The target is a phospholipid methyltransferase from Pseudomonadota.

Target sequence: MIELGPGTGVFTRALIERGVKQEDLTLIESMPEFAVALSILYPQAQILRMDATRLRMVDLFDGKPAGAVISGLPLLSMSPRKVIAVLSGAFRKMRPEGVLYQFTYGARCPVSQRFQHHLGIKAELLGRTLANLPPATVYRFRRVTSTH

Starting antibody Fv, numbered sequentially along each chain: VH: DVQLQESGPSLVKPSQTLSLTCSVTGDSITSYRYSWIRKFPGNRLEYMGFVRDDGSTFYNPSLKSRISITRDTSKNQYYLDLNSVTTEDTATYYCANGRFPYWGQGTLVTVSA VL: DIVLTQSPATLSVTPGNSVSLSCRASQSIDGILHWYQQKSHESPRLLIKYASIRESGIPSRFSGSGSGTDFTLSINSVETEDFGMYFCQQTFGKLSTFGGGTKLEIK

The predicted pose of the binder on its target:
């Protein structure tokens, strides 16, 4: 499982509390201070100090396809190019059936239907986060299957 | 507490296969990626390849025709086979855990007629 | 392949003085660079991971900095036990590579 932009690890802690093992987590964090803090809190997790927008362009050293991506990145405040880079990169690192969960602190889907169509993905609103998490709106993104 | 120990012959003749064993204690070799790295005379390090937790492998393209990395999960061991060696394969060979801090002590393998 | 170039090749220093070792990547590797120390007849010892994160048990006189292509390992107030070889490693690309090393020796 990959987490994008874990920051202080609020969602990381929630994942572990729900039974995800640290050994199965890859945390993508570009901020040095957060990467240091995460390495102390989650010593068994793989922490990659990199920009998530670069995922699409790189065959990572341990490039095992993930089943899911969890994103706390502020997509609503990012440029369209960065949003596309993050989403295309995340889906490139997942199995075909993989899903991305986006935690958004705004009222709308951070990815327009035009960009969803361009990327071949579809967003589904799942609702709000659980009571013991920061309030956020949760969107699930998955690949659109071709049908005739 | 993870420990890695290389074992095998210290002398191999040219054209033969270099075969090494890494014995791992303190962790299962199915928990992480495990690697082979070698250090040539003159202090150049080369990443040779790894075996993943699922048994899949990656090999350095410069070695791909000659290298094989295998494992025996019942013995908690993984292996290096390097075919058709030359004197340029003389190096200290290390096994290593893919989480960085755990390296074996290294074993010098000399390729000489 | 991502080439790592370490400089200088050899660095002579009097104990108590501070030094900086350079590692330069042929392309951006973000912060995915690691530093090792290797003393004679020993295996490599991880000092710094991900450019700036000190490994547990490593003295605070060791620090790392950099991102992109230019990286520095700093040793504040070098001690006699610090002499040996220093290597950088990148694990950004699928094939991991190492720098050529810097020998730290007594002046």
């Amino acid at each position: 499982m990959i987490e994008l932009g874990p920051g202080t690890g609020v969602f990381t802690r929630a994942l572990i509390e729900r039974g995800v093992k640290q050994e199965d987590l890859t945390l993508i964090e570009s901020m040095p201070e957060f990467a240091v803090a995460l390495s102390i809190l989650y010593p068994q997790a793989q922490i990659l100090r990199m920009d998530a927008t670069r995922l699409r362009m790189v065959d990572l050293f341990d490039g095992k396809p993930a089943g899911a991506v969890i994103s706390g990145l502020p997509l609503l405040s990012m440029s369209p190019r960065k949003v596309i880079a993050v989403l295309s990169g995340a889906f490139r690192k997942m199995r075909p059936e993989g899903v991305l969960y986006q935690f958004t602190y705004g009222a709308r889907c951070p990815v327009s239907q035009r960009f969803q169509h361009h990327l071949g993905i579809k967003a589904e609103l799942l609702g709000r986060t659980l009571a013991n998490l920061p309030p956020a709106t949760v969107y699930r993104f998955r690949r659109v299957t071709s049908t005739h | 507490d993870v420990q890695l120990q290389e074992s095998g012959p210290s002398l191999v003749k040219p054209s033969q296969t270099l075969s090494l064993t890494c014995s791992v204690t303190g962790d299962s070799i199915t928990s992480y990626r495990y690697s082979w790295i070698r250090k040539f005379p003159g202090n150049r390090l080369e990443y040779m390849g790894f075996v993943r937790d699922d048994g899949s492998t990656f090999y350095n393209p410069s070695l791909k025709s000659r290298i094989s990395i295998t494992r025996d999960t019942s013995k908690n061991q993984y292996y290096l086979d390097l075919n058709s060696v030359t004197t340029e394969d003389t190096a200290t060979y290390y096994c290593a855990n893919g989480r960085f801090p755990y390296w074996g002590q290294g074993t010098l393998v000399t390729v000489s007629a | 392949d991502i080439v790592l170039t370490q400089s200088p090749a050899t660095l002579s220093v009097t104990p108590g003085n501070s030094v900086s070792l350079s590692c330069r990547a042929s392309q951006s590797i973000d912060g995915i660079l690691h530093w090792y120390q290797q003393k004679s007849h020993e295996s490599p010892r991880l000092l710094i991971k991900y450019a700036s994160i000190r490994e547990s048990g490593i003295p605070s006189r060791f620090s790392g900095s950099g991102s992109g292509t230019d990286f520095t390992l700093s040793i504040n107030s070098v001690e006699t036990e610090d002499f040996g070889m220093y290597f950088c490693q990148q694990t950004f690309g699928k094939l991991s590579t190492f720098g050529g090393g810097t020998k730290l020796e007594i002046k």

All structures and outcomes here are computed predictions, untested by experiment.

The first round changes light-chain threonine 91 to alanine, in CDR-L3. With alanine in place, the binder is predicted to outperform the starting design. The threonine rests against target Phe61, whereas the alanine has no steady contact. Elsewhere, heavy-chain Arg52 gains a salt bridge to target Asp59, and heavy-chain Asp53 meets target Asp62. The smaller side chain may let this target loop settle differently. Ala91 is carried forward.

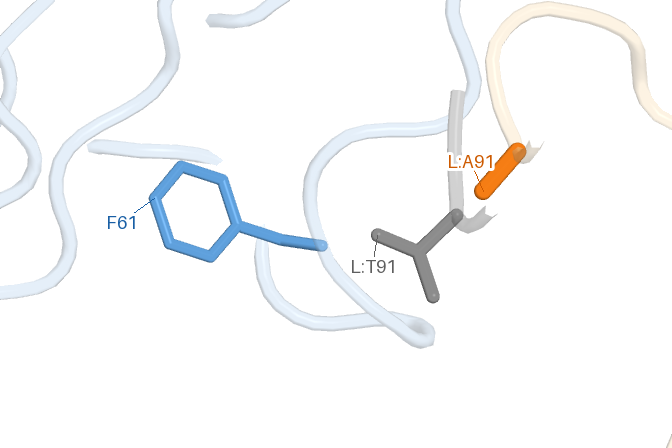
Light-chain threonine 91 to alanine near target Phe61, with the old side chain gray, the new one orange and target residues blue. Each close-up shows one of several predicted models, with close polar atoms joined by dashes; the description keeps to bonds found in a majority of the models.

Round two changes heavy-chain arginine 52 to histidine, in CDR-H2. Against the best design so far, it likely ties on predicted binding. The salt bridge to target Asp59 gives way to contact with target Gly63, while light-chain Phe92 gains a backbone hydrogen bond to Asp59. These gains may offset the lost charge pair. Arginine stays.

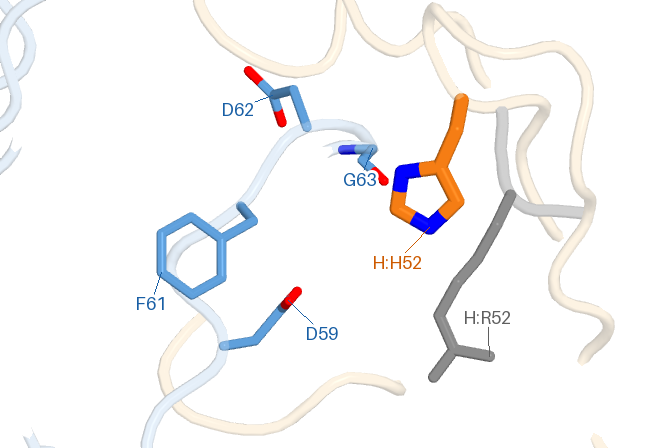
Heavy-chain arginine 52 to histidine, with target Asp59, Phe61, Asp62 and Gly63.

Round three combines heavy-chain arginine 33 to valine, heavy-chain aspartate 54 to glutamate and light-chain tyrosine 50 to isoleucine. The variant's predicted affinity comes out far behind, and it cannot be placed reliably on the target. Previously, Arg33 forms salt bridges with target Asp59 and Asp62, Asp54 grazes target Gly63, and Tyr50 lies against target Ile47 and Leu48. Removing a positive charge from an acidic loop is plausibly costly, but the three effects cannot be separated. None is kept.

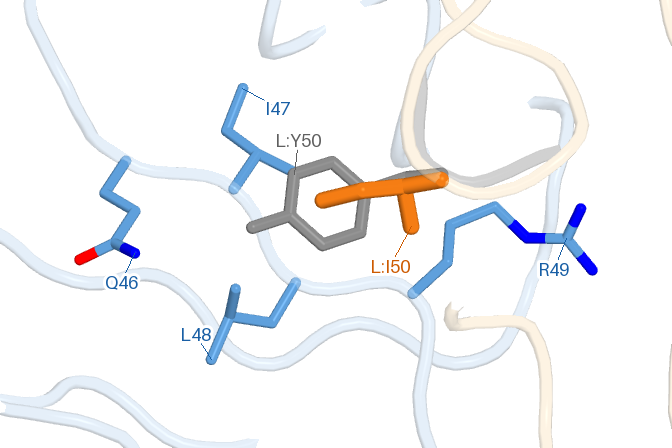
Light-chain tyrosine 50 to isoleucine, overlaid on the earlier pose, with target Gln46, Ile47, Leu48 and Arg49.

Round four changes light-chain serine 28 to glutamate, in CDR-L1. With glutamate in place, the binder is predicted to fall far short of the best design so far, and its position becomes uncertain. Ser28 hydrogen-bonds to target Arg54 through its backbone. Glutamate has the same backbone and a seemingly suitable charge, so the contacts do not explain the loss. Serine stays.

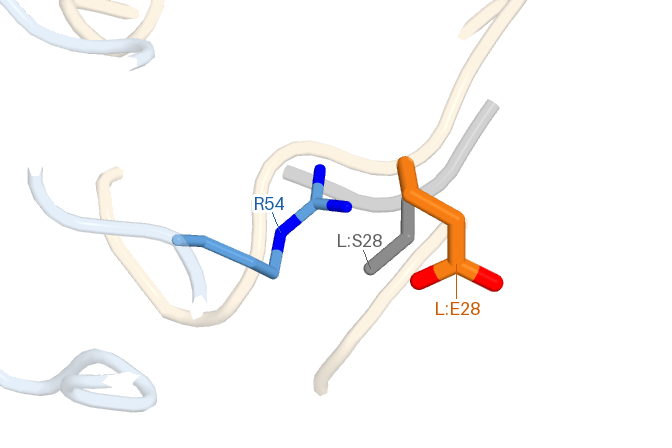
Light-chain serine 28 to glutamate, with target Arg54.

Round five changes light-chain glycine 31 to serine, also in CDR-L1. Against the best design so far, it likely loses heavily on predicted binding. The glycine makes a backbone-to-backbone hydrogen bond with Arg49 on a target strand, but the variant finds no dependable binding arrangement. So close an approach may leave no room for a side chain, or may require a backbone shape that glycine adopts most easily. Glycine stays.

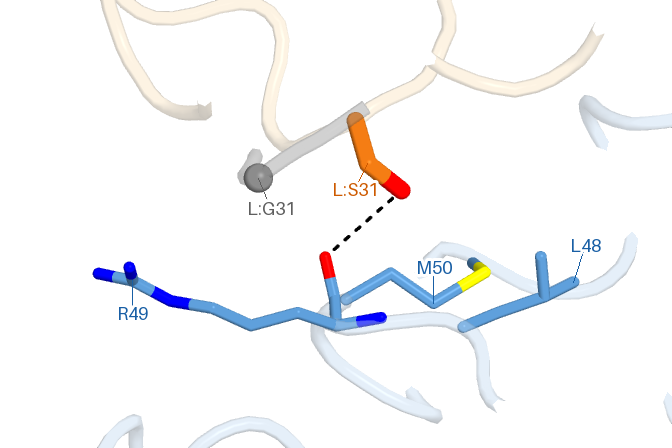
Light-chain glycine 31 to serine, with target Leu48, Arg49 and Met50.

Round six changes light-chain tyrosine 50 to arginine, in CDR-L2. Its predicted affinity comes out far behind. Tyrosine lies against target Ile47 and Leu48. Arginine instead touches target Ser39 and Ile47 and hydrogen-bonds to the backbone of target Tyr42, Pro43 and Ala45, with the binder docked differently. A long, charged side chain probably suits the nonpolar patch poorly, and its new bonds do not appear to compensate. The change is dropped.

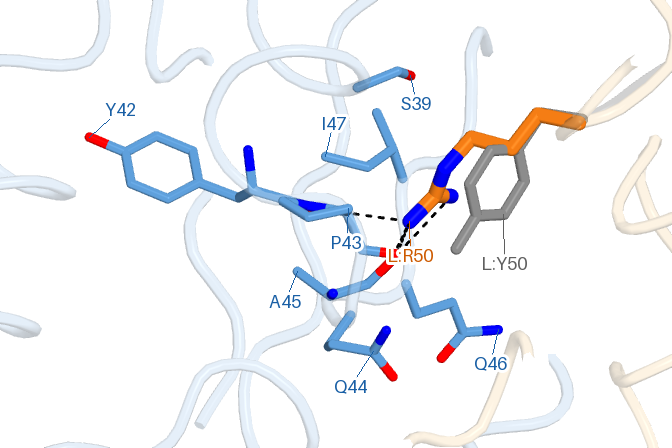
Light-chain tyrosine 50 to arginine, with the old binder overlaid on the new pose and target Ser39 and Tyr42 through Ile47.

Round seven changes light-chain glycine 31 to arginine. With arginine in place, the binder is predicted to underperform by a wide margin, with no trustworthy placement. The glycine's backbone bond to target Arg49 is again at stake. Arginine could add charge repulsion, but the loss with neutral serine suggests that crowding or backbone strain is enough. Glycine stays.

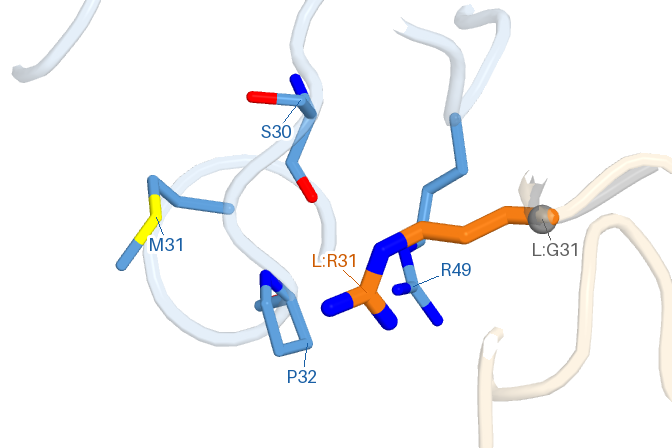
Light-chain glycine 31 to arginine, overlaid on the earlier pose, with target Ser30, Met31, Pro32 and Arg49.

Round eight changes light-chain glycine 31 to tyrosine. Against the best design so far, it likely loses badly on predicted binding. No reliable arrangement replaces the backbone pairing with target Arg49. Small polar, charged and aromatic replacements all fare alike, suggesting that the absence of a side chain is what matters. Glycine is retained.

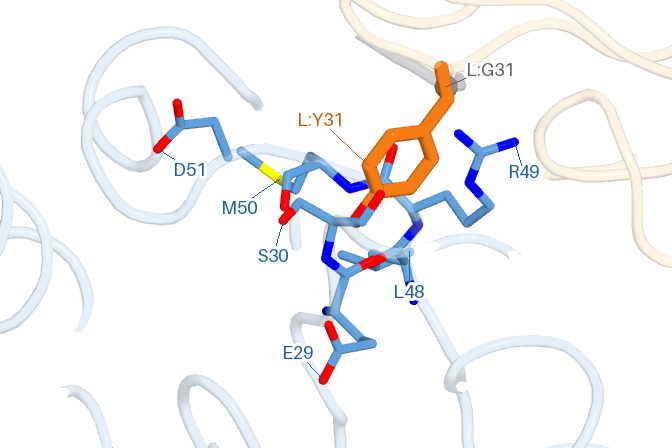
Light-chain glycine 31 to tyrosine, overlaid on the earlier pose, with target Glu29, Ser30 and Leu48 through Asp51.

Round nine changes light-chain glutamate 55 to leucine, in CDR-L2. Its predicted affinity comes out about even. Neither residue makes steady contact with the target, which probably explains why exchanging a charge for a hydrophobic group matters so little. Glutamate stays.

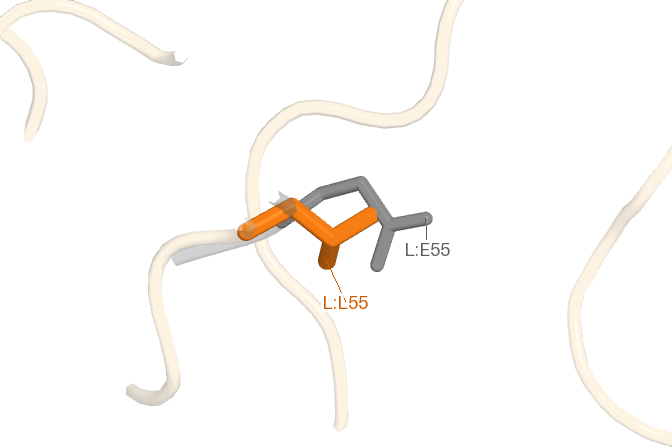
Light-chain glutamate 55 to leucine, with no target residue near enough to draw.

Round ten changes light-chain isoleucine 32 to valine, in CDR-L1. With valine in place, the binder is predicted to do far worse than the best design so far. Isoleucine nestles against target Met50, while valine only brushes Met50 and neighbouring Arg49. Valine is just one carbon smaller, but that carbon seems necessary for close hydrophobic packing. Isoleucine stays.

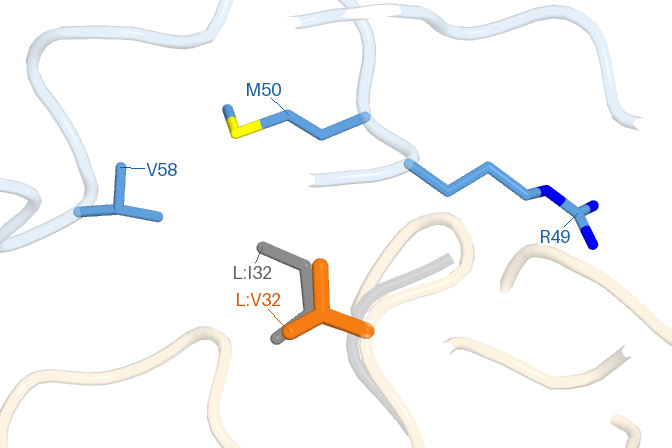
Light-chain isoleucine 32 to valine, with target Arg49, Met50 and Val58.

Round eleven changes heavy-chain phenylalanine 50 to isoleucine, in CDR-H2. Against the best design so far, it likely loses heavily on predicted binding, and the docking is uncertain. The phenylalanine only grazes target Asp59, too little to explain the result. Its ring may instead support the surrounding antibody loops. Phenylalanine stays.

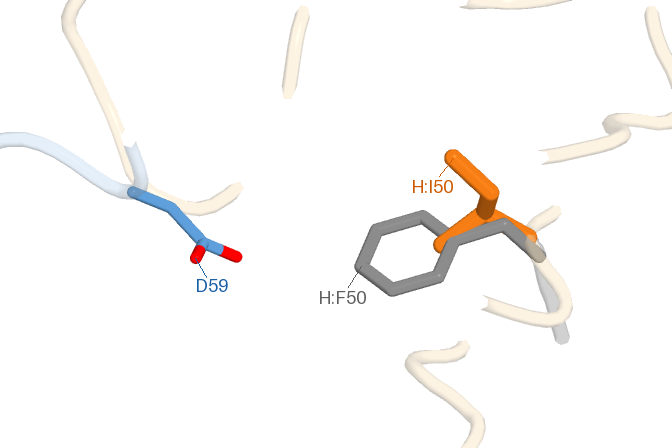
Heavy-chain phenylalanine 50 to isoleucine, overlaid on the earlier pose, with target Asp59.

Round twelve changes light-chain aspartate 30 to glutamate, in CDR-L1. Its predicted affinity comes out far behind, with no convincing placement. The aspartate touches target Met50 and Arg54, forms a salt bridge with Arg54 and hydrogen-bonds to the backbone of target Asp51. Glutamate keeps the charge, but its extra carbon probably puts the carboxylate out of register with these partners. Aspartate stays.

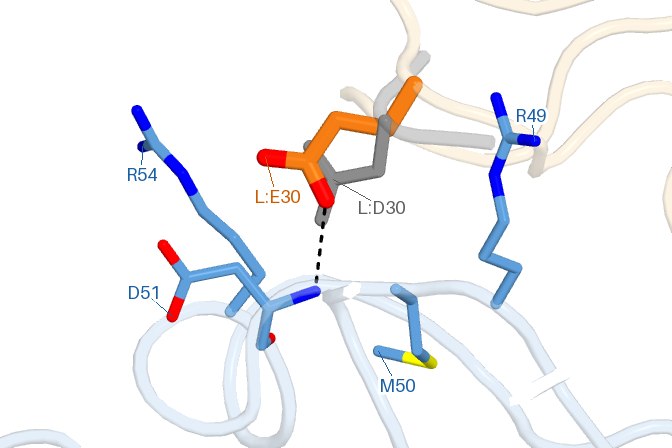
Light-chain aspartate 30 to glutamate, with target Arg49, Met50, Asp51 and Arg54.

Round thirteen changes heavy-chain arginine 52 to glutamine. With glutamine in place, the binder is predicted to outperform the best design so far. Contact with target Gly63 replaces the salt bridge to target Asp59, light-chain Phe92 gains a backbone bond to Asp59, and heavy-chain Asp53 no longer presses against target Asp62. Histidine makes much the same trade and only ties, so glutamine's edge is not fully explained. Its flexible amide may fit the loop better than a rigid ring. Gln52 is carried forward.

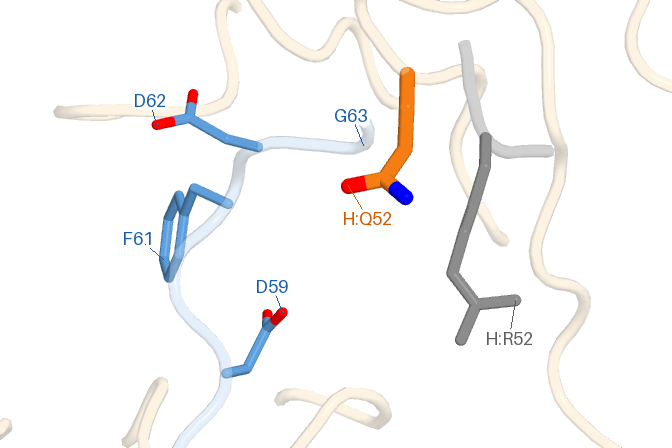
Heavy-chain arginine 52 to glutamine, with target Asp59, Phe61, Asp62 and Gly63.

Round fourteen combines heavy-chain tyrosine 34 to arginine, heavy-chain glutamine 52 to arginine and light-chain alanine 91 to threonine. Against the best design so far, the set likely loses by a wide margin on predicted binding. Position 34 has no steady target contact either way. Arg52 trades target Gly63 for the Asp59 salt bridge. Ala91 by now rests against target Phe61, whereas Thr91 only skims Asp59. Heavy-chain Arg33 also loses Phe61 and heavy-chain Asp53 loses its bond to Gly63, although heavy-chain Arg99 gains one to the Asp59 backbone. Reversing two earlier gains probably contributes, but the share of Arg34 is unknown. None is kept.

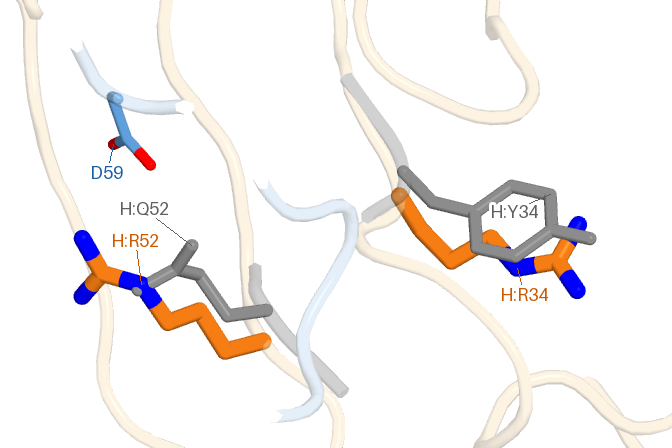
Heavy-chain glutamine 52 to arginine and tyrosine 34 to arginine, with the old binder overlaid on the new pose and target Asp59.

Round fifteen combines heavy-chain tyrosine 32 to histidine, light-chain tyrosine 50 to valine and light-chain serine 52 to aspartate. The variant's predicted affinity comes out ahead. Heavy-chain position 32 has no steady contact before or after. Val50 touches target Ile47 and Leu48 more lightly than tyrosine, while light-chain Ile53 gains contact with Ile47. Asp52 turns serine's glancing contact with target Arg49 into a salt bridge, and light-chain Lys94 loses contact with target Asp59. The new charge pair is a plausible benefit, but no change is tested alone. All three are kept.

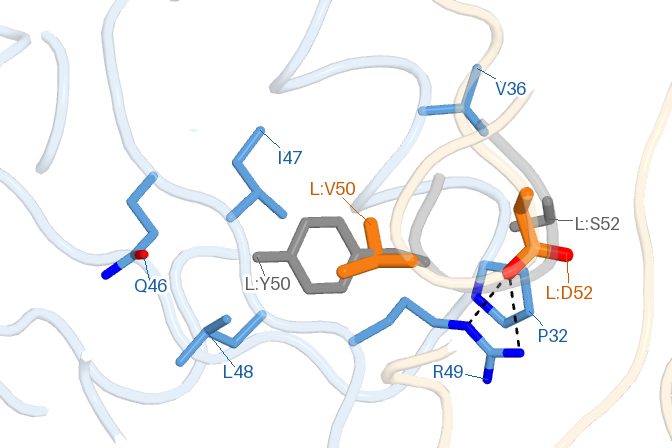
Light-chain tyrosine 50 to valine and serine 52 to aspartate, with target Pro32, Val36 and Gln46 through Arg49.

This design is the best overall, with a confidently modelled interface and far better predicted binding than the start. It carries heavy-chain His32 and Gln52 and light-chain Val50, Asp52 and Ala91.

Final sequence: VH: DVQLQESGPSLVKPSQTLSLTCSVTGDSITSHRYSWIRKFPGNRLEYMGFVQDDGSTFYNPSLKSRISITRDTSKNQYYLDLNSVTTEDTATYYCANGRFPYWGQGTLVTVSA VL: DIVLTQSPATLSVTPGNSVSLSCRASQSIDGILHWYQQKSHESPRLLIKVADIRESGIPSRFSGSGSGTDFTLSINSVETEDFGMYFCQQAFGKLSTFGGGTKLEIK

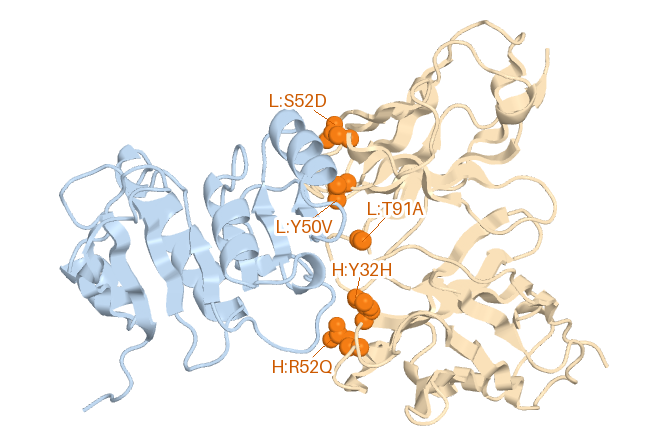
The final complex, with the target pale blue, the binder pale orange and side chains that differ from the start as orange spheres.

The predictions favor a precise light-chain fit along target Ile47 to Arg54. That means glycine at 31 for backbone pairing with Arg49, a short acid at 30 for Arg54, isoleucine at 32 against Leu48 and Met50, and serine retained at 28. Light-chain Ile53 covers target Ile47 and the helix at Ala35, Val36 and Ser39. An acid at light-chain 52 facing Arg49 and a smaller nonpolar residue at light-chain 50 are supported only in combination.

At the target loop from Val58 to Gly63, the predictions favor a small residue at light-chain 91 beside Phe61 and a neutral amide at heavy-chain 52 beside Asp62 and Gly63. Light-chain Phe92 supplies hydrophobic packing and a backbone bond, and heavy-chain Arg33 pairs with Asp59. Heavy-chain Phe50 appears worth preserving despite its scant contact.

The predictions disfavor side chains at light-chain 31, glutamate at light-chain 28 or 30, a shorter residue at light-chain 32 and arginine at light-chain 50. On this target, exact size and backbone fit seem to matter at least as much as complementary charge.